# Fitting a minibinder to a methyltransferase from Eubacteriales

The binder covered an exposed β-strand of this methyltransferase from Eubacteriales and the helices on either side of it, a largely hydrophobic and aromatic surface with charged residues around the rim. The structures and outcomes here all came from computation, with no assay behind them.

Target sequence: MEENSYEKLLNINTTGEELWSDKIAHYHPYQATLYQALDILFEEYSIKESDYIVDFGCGKGRLNFYINYFFKANVVGVEMDERYYHDCLCNKENYLKKHKRSSNKIDFKCCFAQDYEINPLENKFYFFNPFSVQIFRKIIDNILNSVYENERKI

Starting binder, 70 residues: NREERLEKAREVGENAIEAYEEFVKEVKKLKKKKKDEEEEERYRVIKERPGFYAYFDARNMIALIDFDLN

The predicted pose of the binder on its target:
Amino acid sequence: MEENSYEKLLNINTTGEELWSDKIAHYHPYQATLYQALDILFEEYSIKESDYIVDFGCGKGRLNFYINYFFKANVVGVEMDERYYHDCLCNKENYLKKHKRSSNKIDFKCCFAQDYEINPLENKFYFFNPFSVQIFRKIIDNILNSVYENERKI
Amino acid sequence: NREERLEKAREVGENAIEAYEEFVKEVKKLKKKKKDEEEEERYRVIKERPGFYAYFDARNMIALIDFDLN
């Protein structure tokens, strides 16, 4: 399925306005993950409807809408850039106009990835391009602390 | 059992960190090689370990960590 077909299906815009031609699109410094790449990844990896996914560095939210639509899973996108966060909210509004029953399963947070407070139900963590190894380790530590605190209940 | 789930979580976390470090090094090597060549070459790499799934090509770098402990 072509990129534009996915964007129409989901009723979103995640390509940015500077991606109008093949030349411009291929040289643009910012790119959302290609839908073809998501298709390939998720052929090898299954998401369950009961999963709670965190998308670190979600950009304009493409992965959130992809996962919710195709797997009906719960997903939160974390983005530090307020402008991309605003785009996520606009895309969510448009997505829900076409896919109304998903309203309580998609959320977005505007903060640094390492500052995101891990919910004990969140069990799958997605990373798109590129967190330093140091930041990645901090996020993993945050996840482990969340699990440890949840498993200490008496 | 709760202790077993905590140990599994630690293993997944340690494995994920190691896998991510290897993944980042591999991407750097491939980008460095392409920097010296003026060609339009596409490549696709999938890295899979228990609880860790990664994909990258010329334009995308993705990692997914699975902490499903049940």
């Amino acid at each position: 399925m072509e990129e534009n077909s996915y964007e129409k299906l989901l009723n979103i815009n995640t390509t940015g306005e500077e991606l109008w031609s093949d030349k411009i699109a291929h040289y643009h410094p910012y790119q959302a993950t290609l839908y073809q790449a998501l298709d390939i990844l998720f052929e090898e990896y299954s998401i369950k409807e009961s999963d709670y996914i965190v998308d670190f560095g979600c950009g304009k939210g493409r992965l959130n809408f992809y996962i919710n639509y195709f797997f009906k899973a719960n997903v939160v996108g974390v983005e530090m850039d307020e402008r991309y966060y605003h785009d996520c909210l606009c895309n969510k509004e448009n997505y829900l106009k076409k896919h109304k029953r998903s309203s309580n399963k998609i959320d977005f947070k505007c903060c640094f990835a390492q500052d995101y407070e891990i919910n004990p139900l969140e069990n799958k963590f997605y990373f798109f391009n590129p967190f330093s190894v140091q930041i990645f380790r901090k996020i993993i530590d945050n996840i482990l602390n969340s699990v440890y605190e949840n498993e200490r209940k008496i | 059992n709760r202790e077993e789930r905590l140990e599994k979580a630690r293993e997944v976390g340690e494995n994920a960190i190691e896998a991510y470090e290897e993944f980042v090094k591999e991407v750097k090597k491939l980008k460095k090689k392409k920097k010296d060549e003026e060609e339009e070459e596409r490549y696709r790499v999938i890295k899979e370990r228990p609880g860790f799934y990664a994909y990258f090509d010329a334009r995308n770098m993705i990692a997914l960590i699975d902490f499903d402990l049940n």

The binder's third strand paired with the target backbone from N123 to N129. Its long helix lay along the target helix running from V133 to Y148, while its first two strands faced target residues A37 to Y45. Each design was made from, and compared with, the best one so far, called the parent. Mutations always refer to the binder.

## The long helix and the entry to the pairing strand

The first design, L6Y/R59L/M61V, was computed to be strongly unfavorable. In the parent, binder L6 sat against target V147, Y148 and E151, M61 made a backbone hydrogen bond to target N129, and loop residue R59 only grazed target Q31. The mutant could not be placed reliably on the target, so the cause stayed unclear.

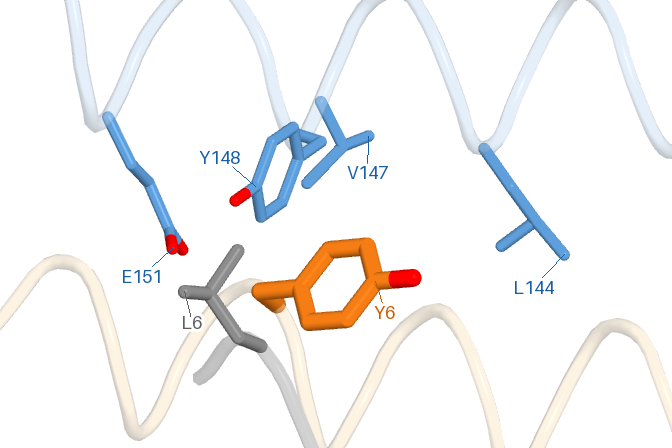
L6Y near target V147, Y148 and E151, with the old side chain gray, the new one orange and target residues blue. These views use one predicted model apiece and draw its polar contacts as dashes; only those that persist from model to model count as bonds in the text.

R5Q/Y20K/R59K was also computed to be highly unfavorable, and its placement was again uncertain. Binder R5 had formed a salt bridge with target E151, while Y20 had hydrogen-bonded to the target F131 backbone and rested on V133 and F136. A lysine in that greasy patch was a plausible culprit, though it was not tested alone.

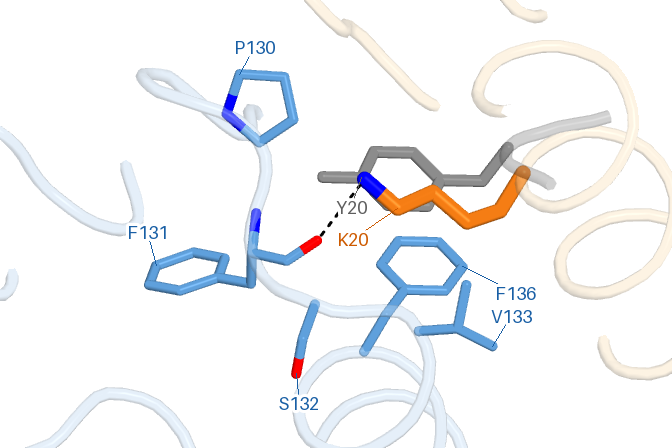
Y20K beside target F131, V133 and F136.

G13K/M61G was computed to be favorable and became the parent. Where glycine had offered almost nothing, helix residue K13 laid its aliphatic stem on target I140 and L144 and formed a salt bridge with D141, despite the like charge of target R137 nearby. Binder G61 kept the backbone bond to target N129, and binder F23 gained contact with target P130. Either mutation could have driven the gain.

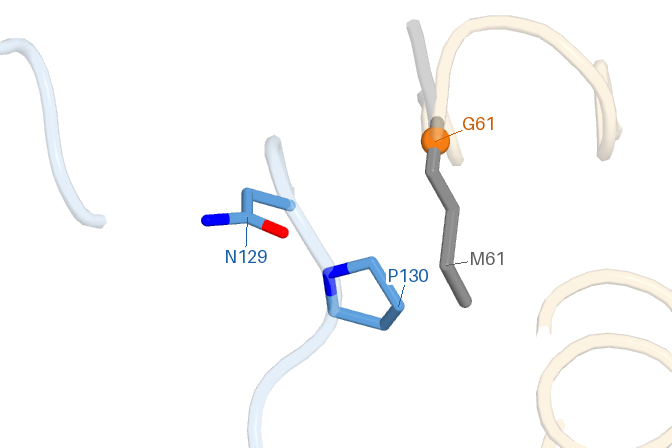
M61G next to target N129 and P130.

For G61A/N70M, the computed effect was unfavorable. Binder A61 still bonded to the target N129 backbone, and the terminal residue had no persistent contact in either form. Binder V27 and I62, however, lost target P130 and T33. Perhaps even a methyl group crowded position 61, which would fit the earlier gain on removing methionine.

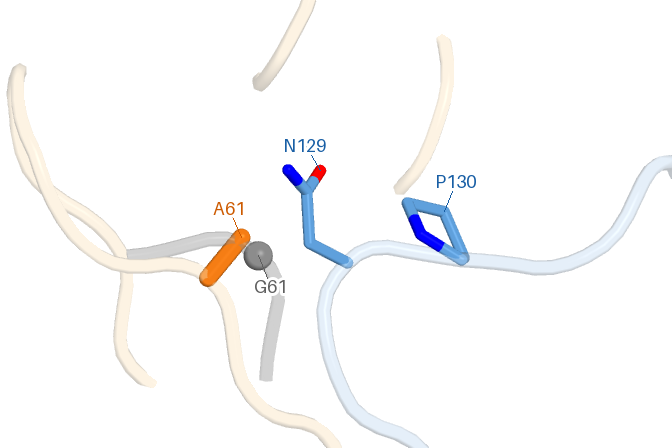
G61A alongside target N129 and P130.

R5L/K13G/Y53K was computed to be neutral, so the parent stayed. Binder G13 gave up the salt bridge to target D141 and most of the packing on I140 and L144. Binder L5 scarcely reached target Y148, and K53 leaned on target Y45 as the tyrosine had. Unless these effects canceled, K13 was dispensable, pointing indirectly to M61G as the more useful earlier mutation.

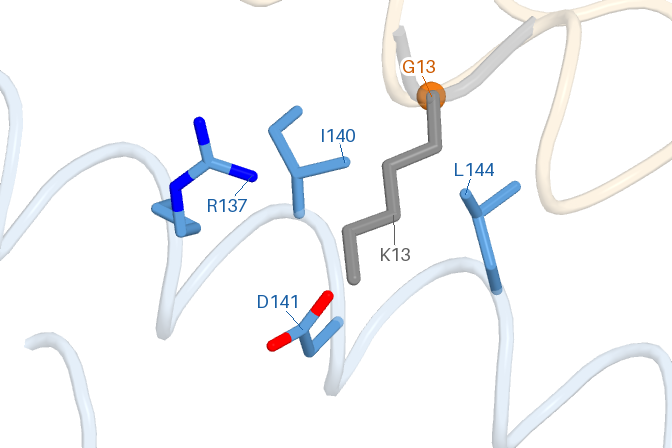
K13G facing target R137, I140, D141 and L144.

## Along the pairing strand

The pair Y20V/I65A was computed to be unfavorable. Binder V20 retained target F136 but lost F131 and V133, including the hydrogen bond. Binder A65 preserved strand pairing with target F125 but no longer reached F127 or F136. Both mutations took bulk away from the same aromatic cluster, probably leaving it poorly covered.

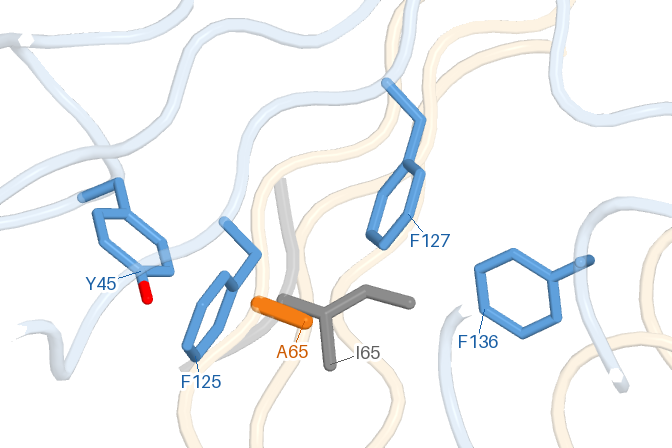
I65A among target F125, F127 and F136.

K31E/R44Y/D66F came out as strongly unfavorable in the computation. Binder D66 had made a hydrogen bond to target Y45 and a salt bridge to K124, and phenylalanine replaced both with packing on target Y45, I53, K124 and Y126. Binder position 44 lost target I40, while position 31 remained away from the interface. The binder shifted and G61 lost its bond to target N129, suggesting that the extra hydrophobic contact came at the expense of strand pairing.

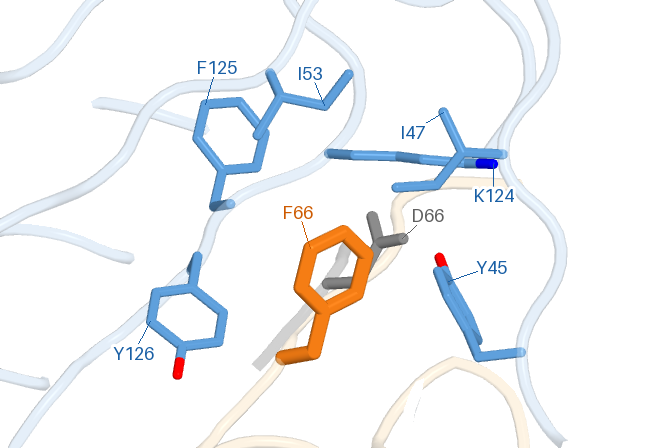
D66F near target Y45, I53, K124 and Y126, with the old binder laid onto the new pose.

With D66W/F67L, the computed result was again very unfavorable, and the binder moved. Its W66 lay against target Y45 and K124 without the aspartate's polar bonds. Binder F67 had packed against target F125, I140 and I143 and bonded to the N123 backbone, whereas leucine only brushed I143. A bulky 66 and an underfilled pocket at 67 could both have contributed.

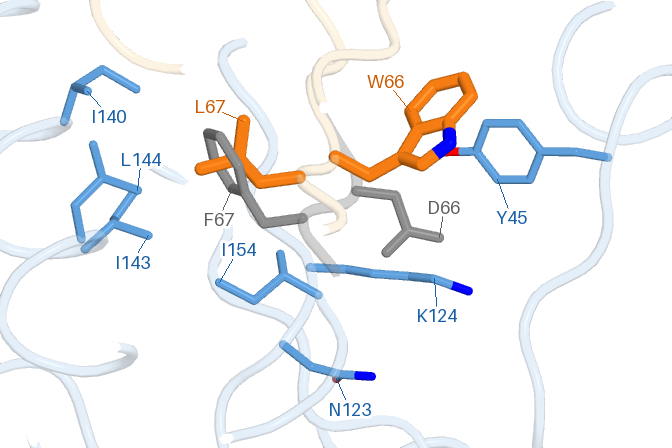
D66W and F67L with target Y45, N123, K124, I140 and I143.

R2T/A63G was computed to be unfavorable. Binder position 2 had no lasting contact before or after. Binder G63 kept its backbone bond to target F127 but lost the methyl that had rested on that ring, and neighboring L64 lost target L41 and Y126. Glycine's flexibility may also have loosened the middle of the strand.

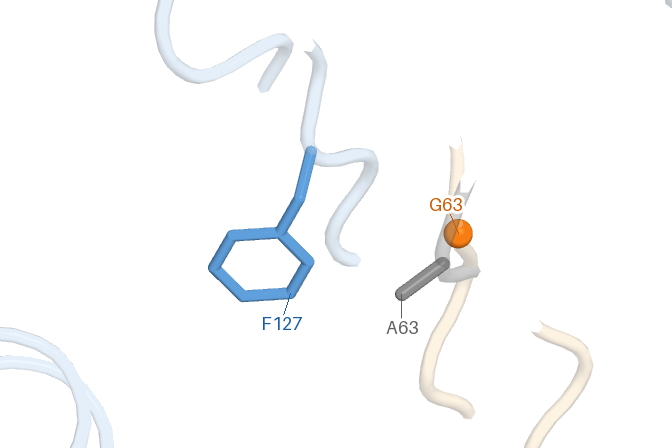
A63G opposite target F127.

Y53F/D66N made no appreciable computed difference. Binder F53 still packed on target Y45, so the hydroxyl appeared expendable. Binder N66 kept the hydrogen bond to target Y45 and contact with K124, but lost the salt bridge. Set against the aromatic replacements, this suggested that small size and polarity mattered more at 66 than charge.

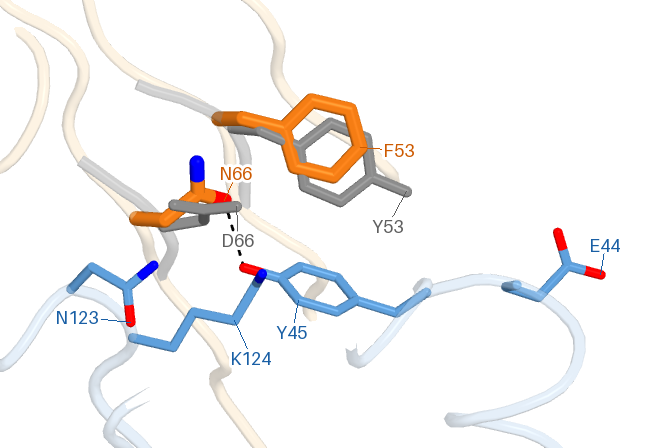
D66N and Y53F around target E44, Y45 and K124.

An unfavorable result was computed for R5Q/F67W. Binder W67 kept target F125, I140 and I143 and added L144, but the backbone bond to N123 disappeared. On the helix, binder Q5 and A9 no longer packed on target Y148. The larger ring may have nudged the strand's end out of place, although R5Q could have shared the blame.

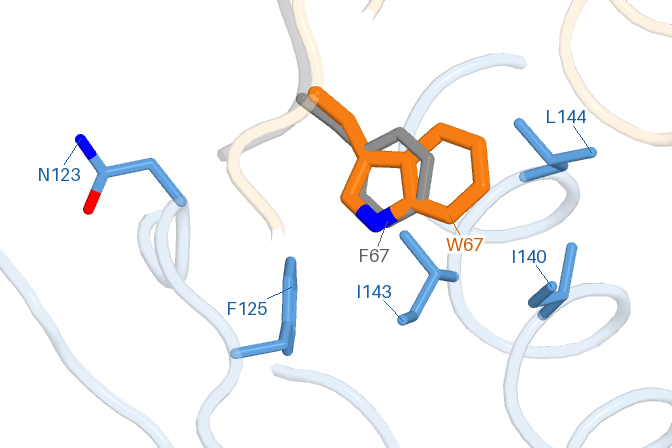
F67W amid target N123, F125, I140, I143 and L144.

R44A/L64G was likewise computed to be unfavorable. Binder L64 had been nestled among target L41, F42, Y45 and Y126, and glycine left that hydrophobic pocket almost empty. Binder A44 also lost target I40. The leucine looked like the larger loss, but the two were not separated.

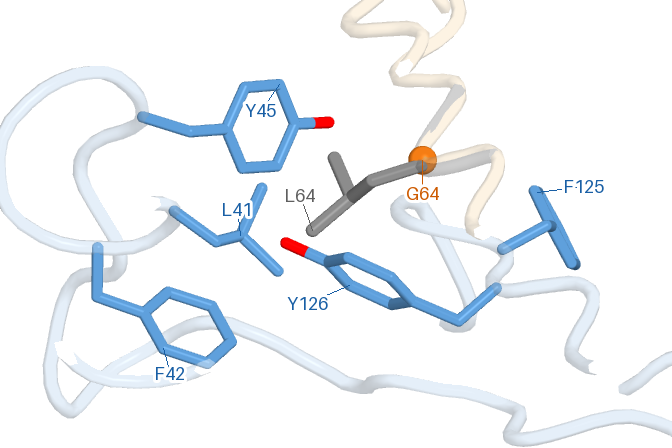
L64G at target L41, F42, Y45 and Y126.

## The helix face and the second strand

I17V/Y55N was computed to have an unfavorable effect. Binder V17 touched target F136 and R137 just as isoleucine had, while N55 kept target L41 but lost E44. Trading a broad ring for a small amide beside a leucine may have cost packing, but the modest contact changes did not settle it.

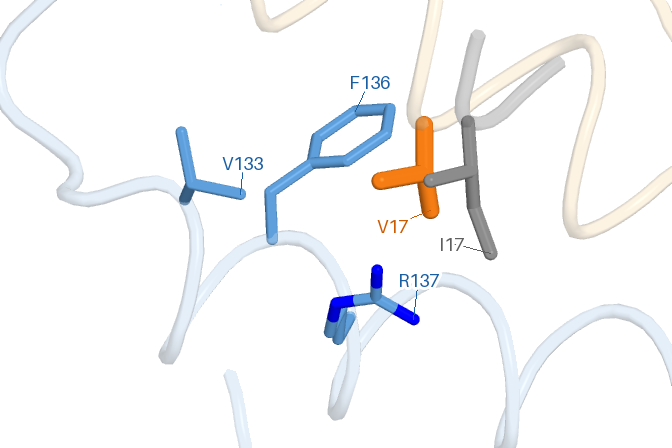
I17V close to target V133, F136 and R137.

The computation rated E14W/Y53H about even with the parent. Binder W14 lost the salt bridge to target R137 and found no stable partner. Binder H53 stayed against target Y45 and added a hydrogen bond involving the backbone, while D66 lost its own bond to that tyrosine. The helix salt bridge seemed to count for little, and the design was not kept.

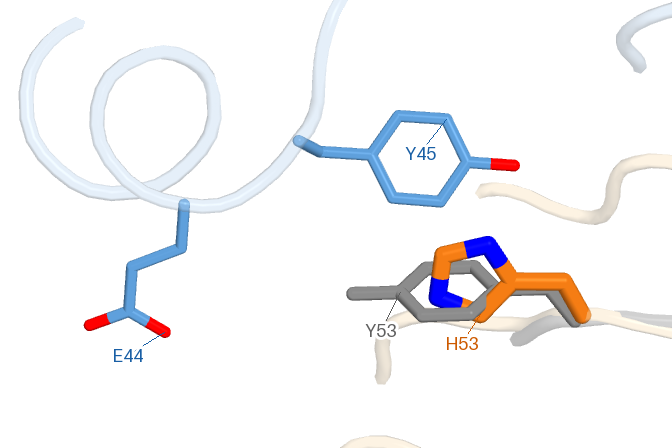
Y53H beside target E44 and Y45.

Y20V/N70Y was computed to be unfavorable. Binder V20 again kept only target F136, and binder I17 and I65 both lost contact with that ring. Since the new terminal Y70 merely skimmed target E151, this design strengthened the inference that the long, hydrogen-bonding tyrosine at 20 mattered.

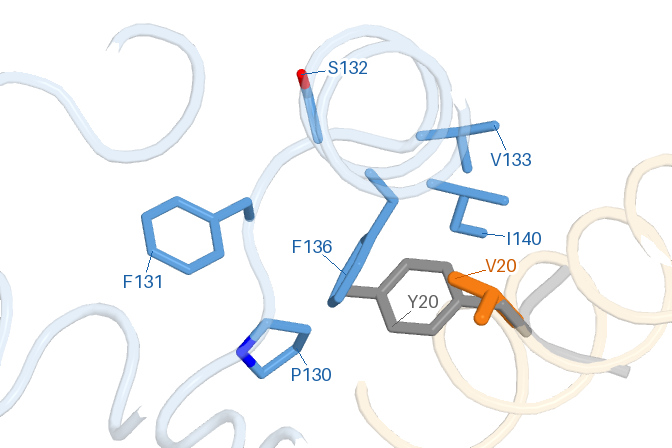
Y20V near target F131, V133 and F136.

The triple E14K/A16V/Y53R was computed to be favorable and replaced the parent. Binder A16 had hardly reached target F136, whereas the larger valine packed on I140. Binder R53 rested on target Y45 and made a backbone-mediated hydrogen bond with it, and binder Y55 also gained Y45. Binder K14 lost the bridge to target R137, and D66 its bond to Y45. Because similar contact changes at 14 and 53 had been neutral, better hydrophobic filling by V16 was an appealing explanation, but it was never isolated.

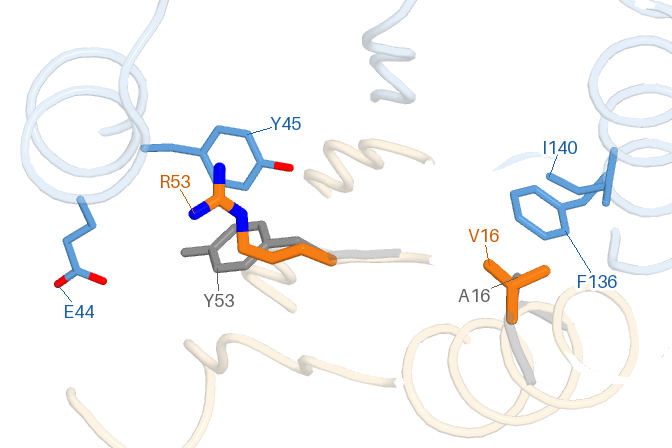
Y53R and A16V with target E44, Y45, F136 and I140.

V12A/L69F left the computed outcome essentially unchanged and was not carried forward. Binder position 12 had no regular contact either way. In the tail, binder F69 added target L144 to the leucine's existing contact with V147, so extra packing at this edge brought no evident benefit.

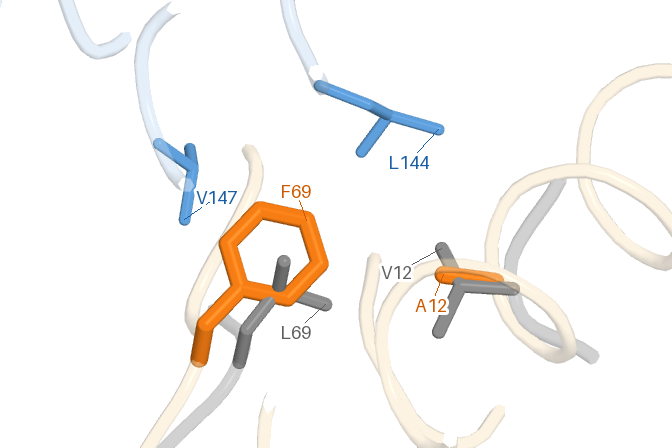
L69F and V12A, with target L144 and V147.

Y20L/F23L was computed to be strongly unfavorable. Binder L20 packed on target P130, F131 and F136, but lost V133 and could not hydrogen-bond to the F131 backbone. Binder F23 had covered target P130, an aromatic–proline pairing that leucine did not reproduce, and V27 lost the proline too. Removing both rings probably undermined the helix's hold on this loop.

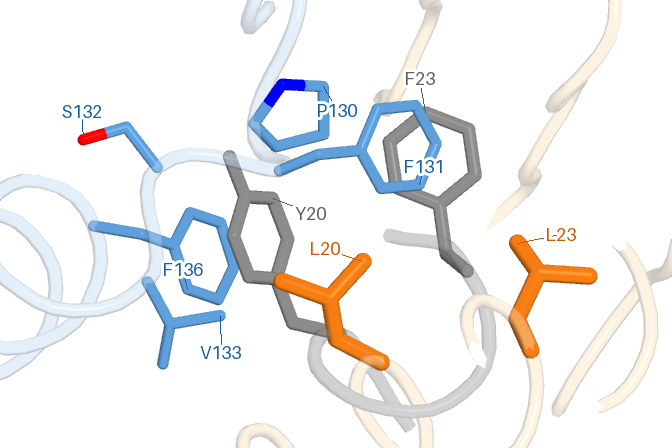
Y20L and F23L by target P130, F131, V133 and F136.

## The interface as a whole

The best design combined G13K/M61G with E14K/A16V/Y53R. It was computed to be far more favorable than the start and had a confidently modeled interface, though whether it really binds remained unknown.

Final binder: NREERLEKAREVKKNVIEAYEEFVKEVKKLKKKKKDEEEEERYRVIKERPGFRAYFDARNGIALIDFDLN

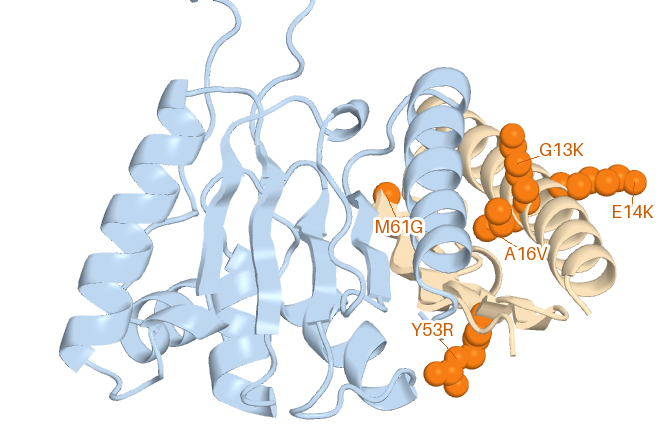
The final complex, with the target pale blue, the binder pale orange and side chains that differ from the start as orange spheres.

Mutations always came in groups, so preferences at single positions were inferences. The predictions favored a binder strand paired with target F125, F127 and N129, with hydrophobic side chains on both faces. That meant binder L64 among target L41, Y45 and Y126, A63 and I65 on target F127, and F67 against target F125, I140 and I143. Glycine suited binder position 61, and a small polar residue, aspartate or asparagine, suited 66 beside target K124.

On the binder helix, the predictions favored Y20 bonding to the target F131 backbone, F23 over target P130 and, more tentatively, V16 against target I140. Binder position 53 accepted aromatic or basic residues next to target Y45, and the rim salt bridges from 13 and 14 appeared optional. The changes to avoid, by these predictions, were replacing Y20, shrinking 63, 64 or 65, putting a large aromatic at 66, and exchanging F67 for leucine or tryptophan.